# Interface changes in an antibody Fv against ribosomal protein bS20

The target is small ribosomal subunit protein bS20 from unclassified Bdellovibrionales.

Target sequence (residues unprefixed): MARHKSSVKRAKQTLVKTERNKVKKSLTRNIVKKVRAEISAGSIDKAKELLPMAQSLLAKAAKSSAISKVTASRIVSRLAKHLAK

Starting Fv (prefixes H: and L:, each chain numbered sequentially): VH: QVQLVQSGAEVKKPGASVKVSCRASGYTSDGDETSWVRQAPGQGLEWMGWIIQFFELEDYSQKLQGRVTMTTDTSTNTVYMELRTLQSDDTAVYYCAREVPVNRSSPPGDYEYVWGQGTTVTVSS VL: DVVMTQSPLSLPVTLGQPASISCRSSQSLLDSDGDNYLNWFQQGPGQSPRRLIYKASNRASGVPDRFSGSGSGTDFTLKISRVEAEDVGVYYCMQDLRSTITFGGGTKVEIK

Computed backbone of the complex, before any changes:
Amino acid sequence: MARHKSSVKRAKQTLVKTERNKVKKSLTRNIVKKVRAEISAGSIDKAKELLPMAQSLLAKAAKSSAISKVTASRIVSRLAKHLAK
Amino acid sequence: QVQLVQSGAEVKKPGASVKVSCRASGYTSDGDETSWVRQAPGQGLEWMGWIIQFFELEDYSQKLQGRVTMTTDTSTNTVYMELRTLQSDDTAVYYCAREVPVNRSSPPGDYEYVWGQGTTVTVSS
Amino acid sequence: DVVMTQSPLSLPVTLGQPASISCRSSQSLLDSDGDNYLNWFQQGPGQSPRRLIYKASNRASGVPDRFSGSGSGTDFTLKISRVEAEDVGVYYCMQDLRSTITFGGGTKVEIK
């Protein structure tokens, strides 16, 4: 008898993990957009207030490999560079 | 598995612009970081900048700031690098490089650093 | 920008002997996460570069175990335990800490 039920369970688990990673990645995009929007609007204090949240979400996404750790570090550094000026 | 294929060699005159393309085959992600690196004849590697389409973020080397622009086309999985106001010392081989997942699963396991074949740009009068 | 200084500039070696390449950065590459953002690349004659080492000491996939990286902070070393003919080429260190990337000037490894 084929082990198709074991294969179906693993396929479902993979789909759930894939969807969670997409959500994590989407959350990082949204917070990065917010920080960039506040910078563009000249609202530097609001952007600085959001940066820790962006850093936290990017770190979580990198820990789960939804994005690379190097990419996460680079994004935070780029945003911080803008806010220091 | 992932290959970066660049556009062909170009010959330009001083003052012109060049736009080099870099297409990723076999894998599509707008979250991958693409860097451009150039190498003048007999010289070392010089980083030019990076771009990540997913985050709409880029940064350029201070030396090239103002002369270089990087753009992307998600529909063709292609990144472009445009260098303006060319001078003879811009003669180089131009490489794209991308940090990509080792496999296509989500989350990806490890990342690797893949290079294109290079594009020779010659700037001469 | 972080200045990356390699030595030696040229390294003639005999097949089967060890080789050692040094890289120094003008700023620490050790981040608060405990990782050193230092990479080693090899570029064979007429070829595109390829990554050998990332985060100072981790071998990239498919890289032989005769290659090893070490160091932390500002001083880093690439070692080849026994040089083979395919190891000829130019070796570059590269930092990718934060927003910018810089390369060392390169070390040419050639067989005597």

All structures are computed models, and the binding outcomes drawn from them are predictions rather than measurements.

## H:G31→S

The H:G31→S mutant is predicted to perform better against the target than its parent, the starting Fv. The CDR-H1 glycine only grazes K25 and T71, whereas serine forms a hydrogen bond to K25. A small polar partner for this lysine probably accounts for the gain, and the mutant becomes the parent.

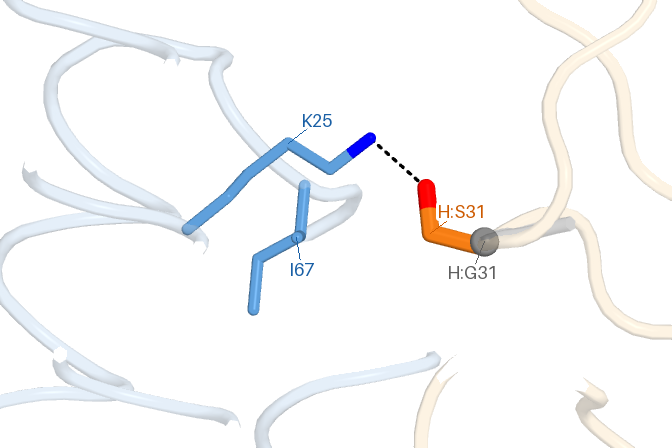
H:G31→S beside target K25 and I67, with the old side chain in gray, the new one in orange and target residues in blue. The close-ups each come from a single predicted structure, whose polar contacts are dashed; the discussion ignores those that don't recur across predictions.

## L:R98→Y

The predicted effect of L:R98→Y on binding is strongly detrimental. The CDR-L3 arginine makes a backbone hydrogen bond to R74, while tyrosine has only marginal contact with R74 and S77. The ring may shift the loop out of bonding position. The parent is retained.

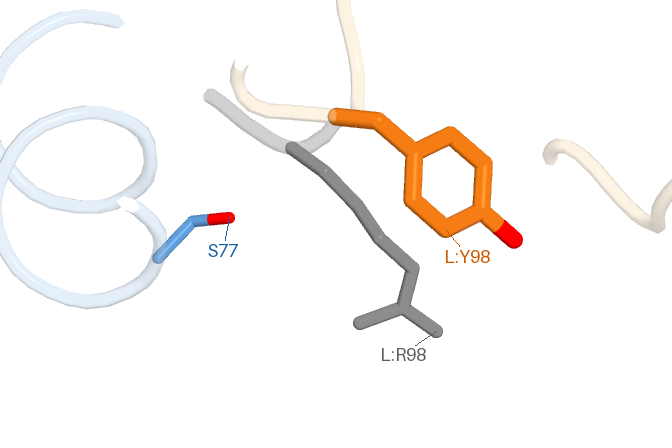
L:R98→Y beside target S77.

## H:F55→R, H:S106→F and L:D33→S

With H:F55→R, H:S106→F and L:D33→S, the modelled complex seems far more loosely bound. In the parent, H:F55 of CDR-H2 packs against T28, R29, V32, L58 and I75, whereas H:S106 has no stable target contact and L:D33 only brushes K69.

The mutant cannot be placed reliably on the target, so its contacts are unknown. Arginine plausibly suits this largely nonpolar patch poorly, but its effect is not isolated. All three changes are dropped.

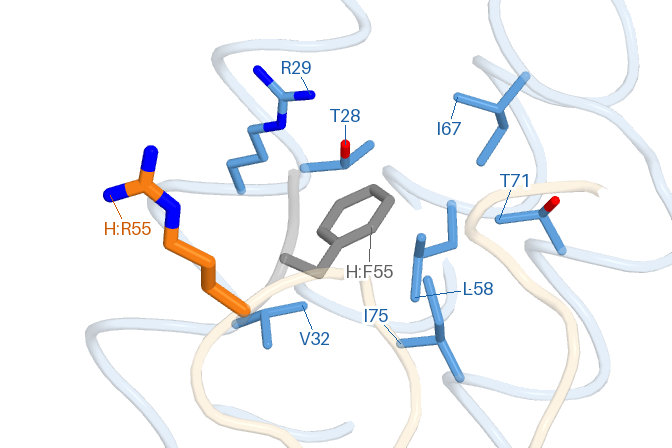
H:F55→R among target T28, R29, V32, L58 and I75.

## H:S29→T, H:F55→L and L:D35→Y

Together, H:S29→T, H:F55→L and L:D35→Y severely compromise predicted affinity. They alter residues that supply a hydrogen bond to K25, aromatic packing around V32 and I75, and a salt bridge to K69, respectively. The modelled pose is too uncertain to show what replaces these. Leucine's smaller surface and the loss of an acid could both contribute, and the parent stands.

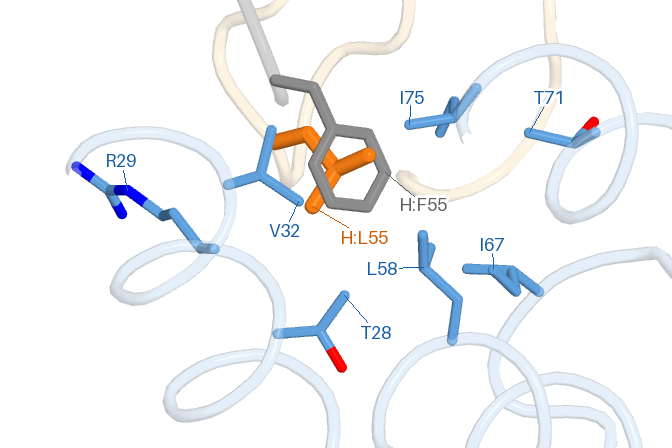
H:F55→L among target T28, R29, V32, L58 and I75.

## H:F55→Y

Set against the parent, the H:F55→Y mutant is a stronger predicted binder. Tyrosine keeps the phenylalanine's packing against T28, R29, V32, L58 and I75 and adds a hydrogen bond to T28. The site appears to suit a ring that covers its nonpolar surface while offering a hydroxyl to the threonine. This change is carried forward.

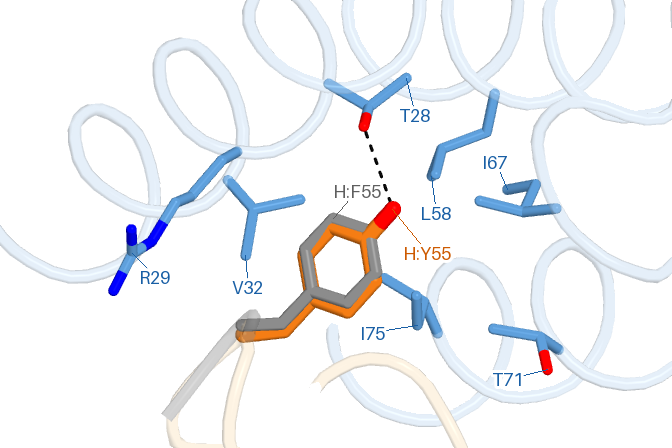
H:F55→Y among target T28, R29, V32, L58 and I75.

## L:R98→E

The L:R98→E mutant is predicted to perform far worse than the parent. The backbone hydrogen bond to R74 gives way to a glancing contact, and glutamate forms no salt bridge despite its complementary charge. As with tyrosine, the lost backbone bond suggests that loop geometry matters more here than charge. The change is discarded.

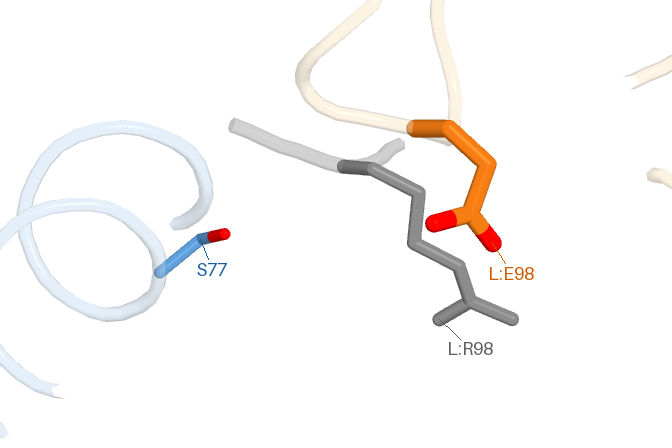
L:R98→E beside target S77.

## L:D35→Q, L:L97→H and L:S99→Y

The combined effect of L:D35→Q, L:L97→H and L:S99→Y on computed binding is highly unfavorable. Glutamine loses the salt bridge to K69, histidine loses the backbone hydrogen bond to S73, and tyrosine trades packing and a backbone bond at S77 for packing against K81.

The backbone bonds from L:R98 to R74 and H:E56 to R36 also disappear. A new salt bridge from H:E56 to R29 and relief of the like-charge approach between L:K55 and K69 apparently cannot compensate. The parent is kept.

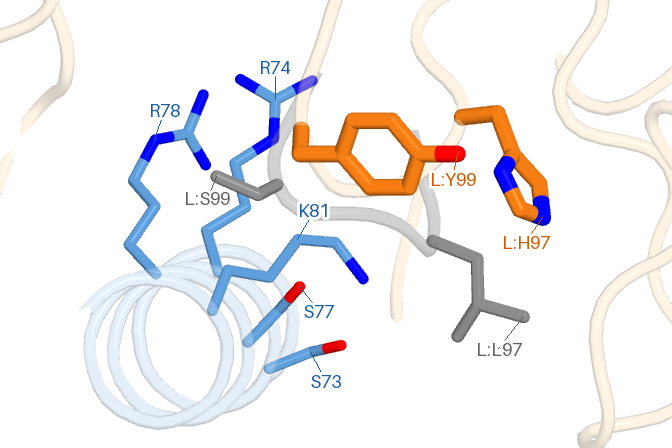
L:S99→Y and L:L97→H with target S73, R74, S77, R78 and K81.

## H:E56→D

With H:E56→D, the modelled complex seems about as tightly bound as before. Aspartate preserves the salt bridge and backbone hydrogen bond to R36 and also packs against it. Either acid appears able to serve this arginine, and the parent keeps glutamate.

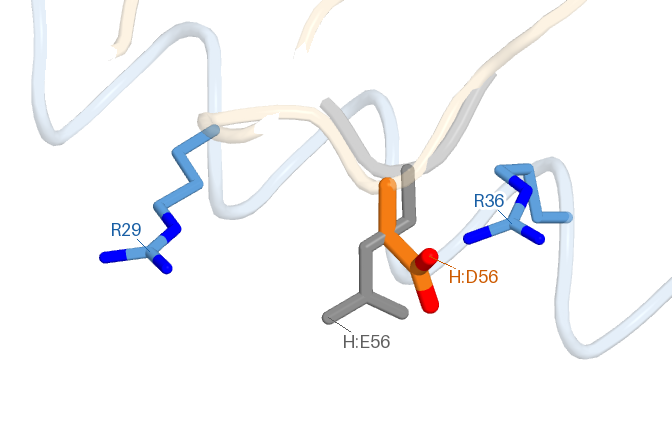
H:E56→D beside target R29 and R36.

## H:S29→P, H:F54→I and L:I101→F

The changes H:S29→P, H:F54→I and L:I101→F lower predicted affinity. Proline loses the serine's hydrogen bond to K25. H:F54 packs against K25 and R29 and makes a backbone bond to R29, but isoleucine scarcely reaches that arginine. L:F101 packs against R74 as its predecessor does.

The bond from H:S31 to K25 is also lost, as are K69's salt bridge with L:D35 and its proximity to L:K55. A weaker hold on the K25–R29 helix is a plausible cause, though no change is isolated. None is kept.

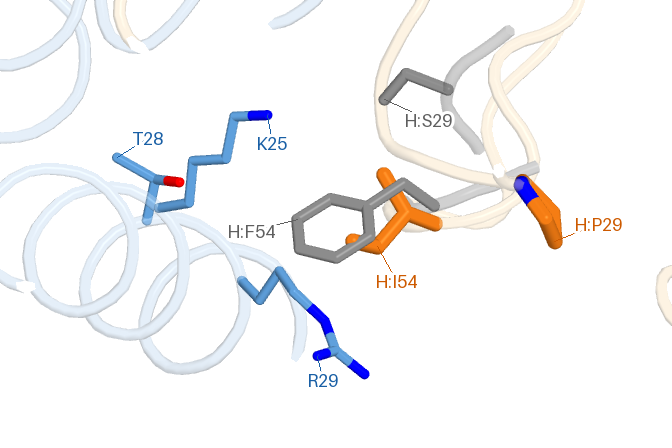
H:F54→I and H:S29→P with target K25, T28 and R29.

## H:P108→I

The H:P108→I mutant is predicted to be roughly equivalent to the parent as a binder. The backbone hydrogen bond from this CDR-H3 position to S65 fades to slight contact, while neighboring H:P107 gains packing against K17. These shifts may offset each other, or both may matter little. Proline stays.

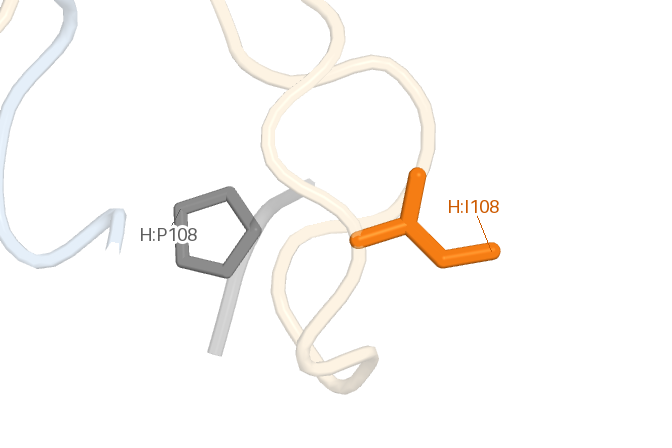
H:P108→I, with the old binder laid onto the new pose and no target residue near enough to draw.

## L:Y37→R

The L:Y37→R mutant is expected to perform on par with the parent. The CDR-L1 tyrosine packs against K69 and V70, whereas arginine gives up that packing and puts a positive charge near K69. Meanwhile, L:D31 and L:D33 gain salt bridges to K69, and the charge of L:K55 no longer lies close to it. The gains and losses plausibly cancel, and the change is not adopted.

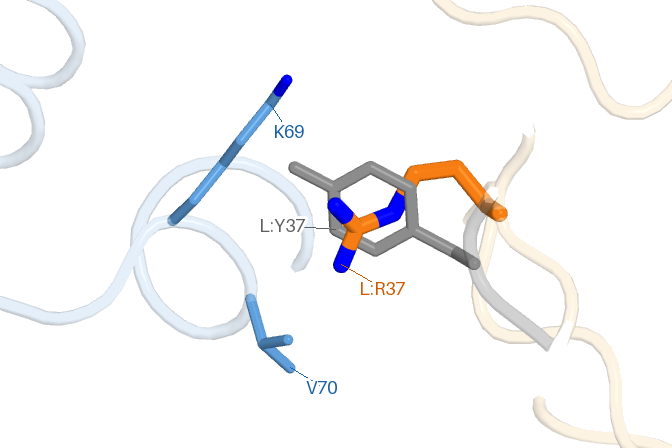
L:Y37→R beside target K69 and V70.

## L:S99→R

The predicted effect of L:S99→R on binding is detrimental. Arginine still packs against S77 but loses the serine's backbone hydrogen bond, and its new packing against K81 brings like charges together. The salt bridge from L:D35 to K69 also breaks. These costs seem to outweigh new packing of H:P108 against S65 and the separation of L:K55 from K69. Serine is retained.

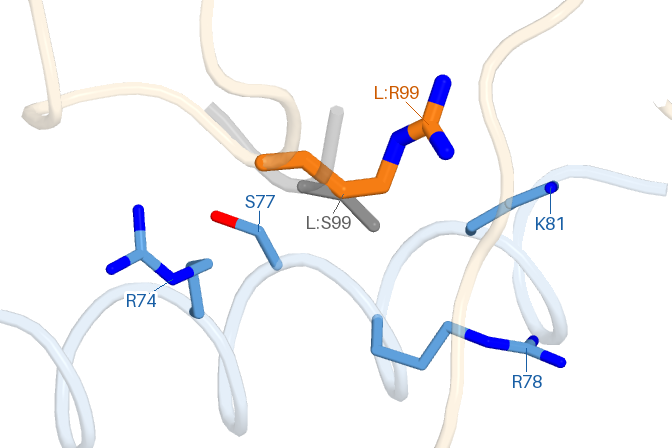
L:S99→R with target R74, S77, R78 and K81.

## H:F54→D

With H:F54→D, the modelled complex seems more loosely bound. Aspartate stays against R29 and forms a salt bridge with it, but the ring's packing against K25 and the backbone bond to R29 are lost. So is the backbone bond from L:L97 to S73. A charge pair appears to be a poor substitute for a ring lying against these long basic side chains. The parent is unchanged.

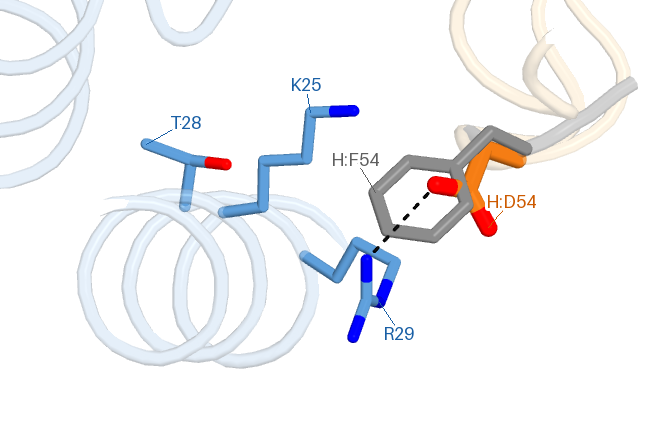
H:F54→D with target K25, T28 and R29.

## L:Y37→M, L:D96→E and L:R98→G

Together, L:Y37→M, L:D96→E and L:R98→G boost predicted affinity. Methionine keeps the packing against K69 but not V70. Glutamate, one methylene longer than aspartate, still packs against V70 and adds a salt bridge and backbone hydrogen bond to R74. Glycine preserves the backbone bond to R74 and adds one to S73, while L:L97 loses its own bond to that serine. K69 gains salt bridges with L:D31 and L:D33 and is no longer close to the charge of L:K55.

Glycine's flexibility may let CDR-L3 settle against the helix in a way that tyrosine and glutamate at L:98 do not. No single change can be credited, and all three pass into the parent.

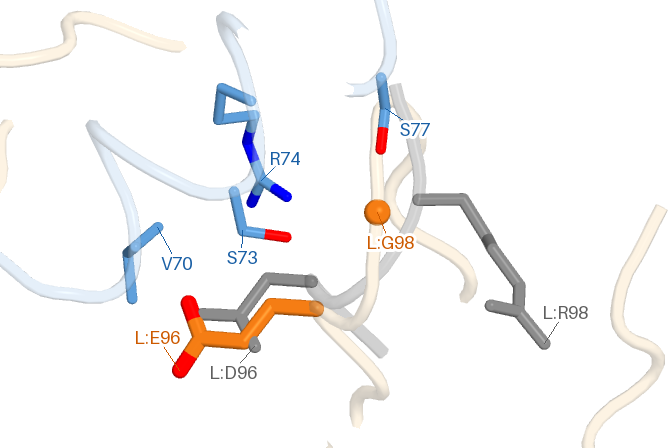
L:D96→E and L:R98→G with target V70, S73, R74 and S77.

## H:E58→T

Set against the parent, the H:E58→T mutant is a comparable predicted binder. The backbone hydrogen bond to R78 persists, although H:L57 loses its packing against L79. A contact made through the main chain probably explains the tolerance. The parent keeps glutamate.

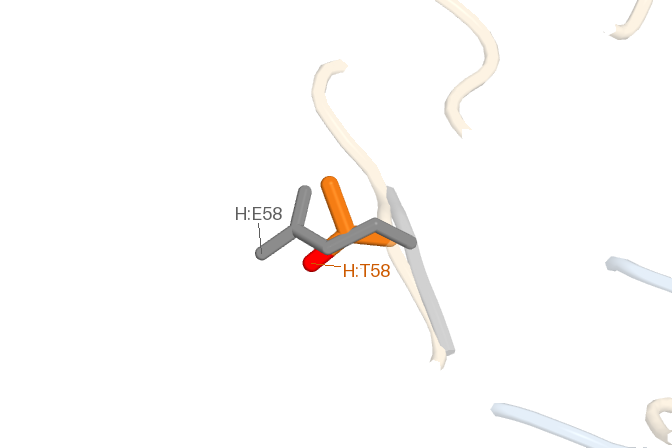
H:E58→T, with no target residue near enough to draw.

## H:D59→N

The H:D59→N mutant is predicted to perform worse than the parent. Asparagine retains the packing against R78 but loses the salt bridges to R78 and K81. Because the two side chains are similar in size and shape, the result points to the negative charge as the useful feature. Aspartate stays.

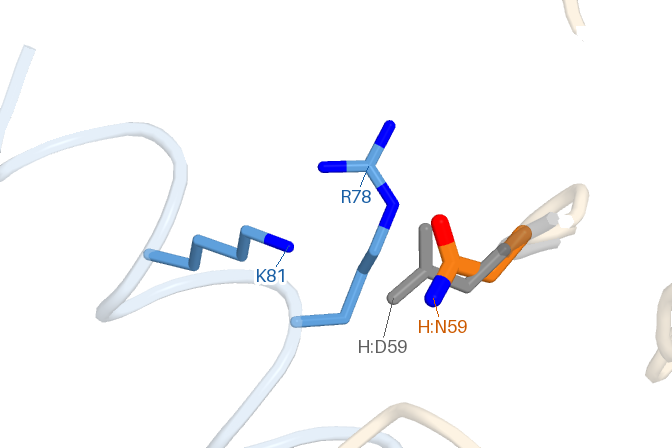
H:D59→N beside target R78 and K81.

## L:K55→Y

The computed effect of L:K55→Y on binding is about neutral. Lysine and tyrosine both only skim K69 from this CDR-L2 position. Nearby, L:D33 gains packing against K69, and L:M37 shifts its contact from K69 to V70. There is probably little repulsion left to relieve in this parent, and the change is not kept.

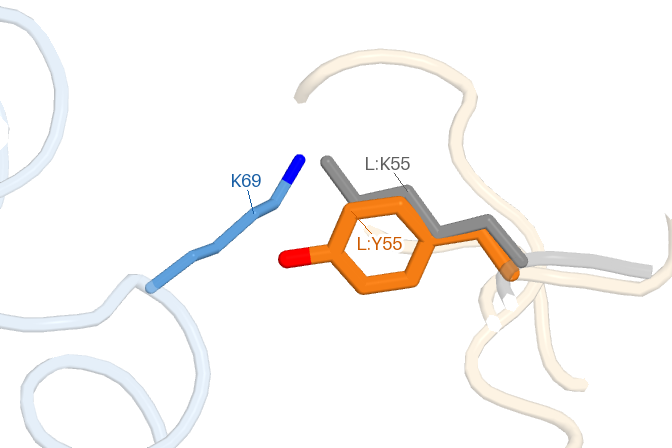
L:K55→Y beside target K69.

## The final design and the target's preferences

The best design carries H:G31→S, H:F55→Y, L:Y37→M, L:D96→E and L:R98→G, and is predicted to bind far better than the starting Fv.

Final sequence: VH: QVQLVQSGAEVKKPGASVKVSCRASGYTSDSDETSWVRQAPGQGLEWMGWIIQFYELEDYSQKLQGRVTMTTDTSTNTVYMELRTLQSDDTAVYYCAREVPVNRSSPPGDYEYVWGQGTTVTVSS VL: DVVMTQSPLSLPVTLGQPASISCRSSQSLLDSDGDNMLNWFQQGPGQSPRRLIYKASNRASGVPDRFSGSGSGTDFTLKISRVEAEDVGVYYCMQELGSTITFGGGTKVEIK

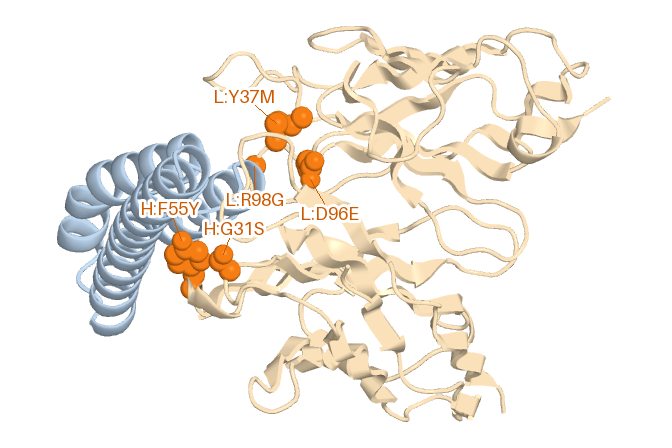
The whole final complex, with the target in pale blue, the binder in pale orange and side chains that differ from the start as orange spheres.

The predictions favor aromatic packing from CDR-H2, with phenylalanine at H:54 against K25 and R29, and tyrosine at H:55 covering V32, L58 and I75 while bonding to T28. H:W50, H:I52 and H:L57 extend this surface around I75, though they remain untested. Serines at H:29 and H:31 provide small polar partners for K25.

Around this core, the models favor acids within reach of the target's basic residues. H:D59 pairs with R78 and K81, either acid at H:56 with R36, H:E33 and L:E96 with R74, and the CDR-L1 aspartates with K69. In CDR-L3 they favor residues compatible with backbone bonding to the S73–S77 helix, with glycine at L:98 (alongside L:E96 and L:M37) and serine at L:99 in the best design. H:58, H:108 and L:55 tolerate the replacements tried.

The predictions argue against removing the rings at H:54 and H:55 (the latter seen only in combined changes), neutralizing H:D59, placing arginine at L:99 beside K81, or putting tyrosine or glutamate at L:98. Even against this basic target, an added acid is disfavored where it costs ring packing at H:54 or the backbone bond at L:98.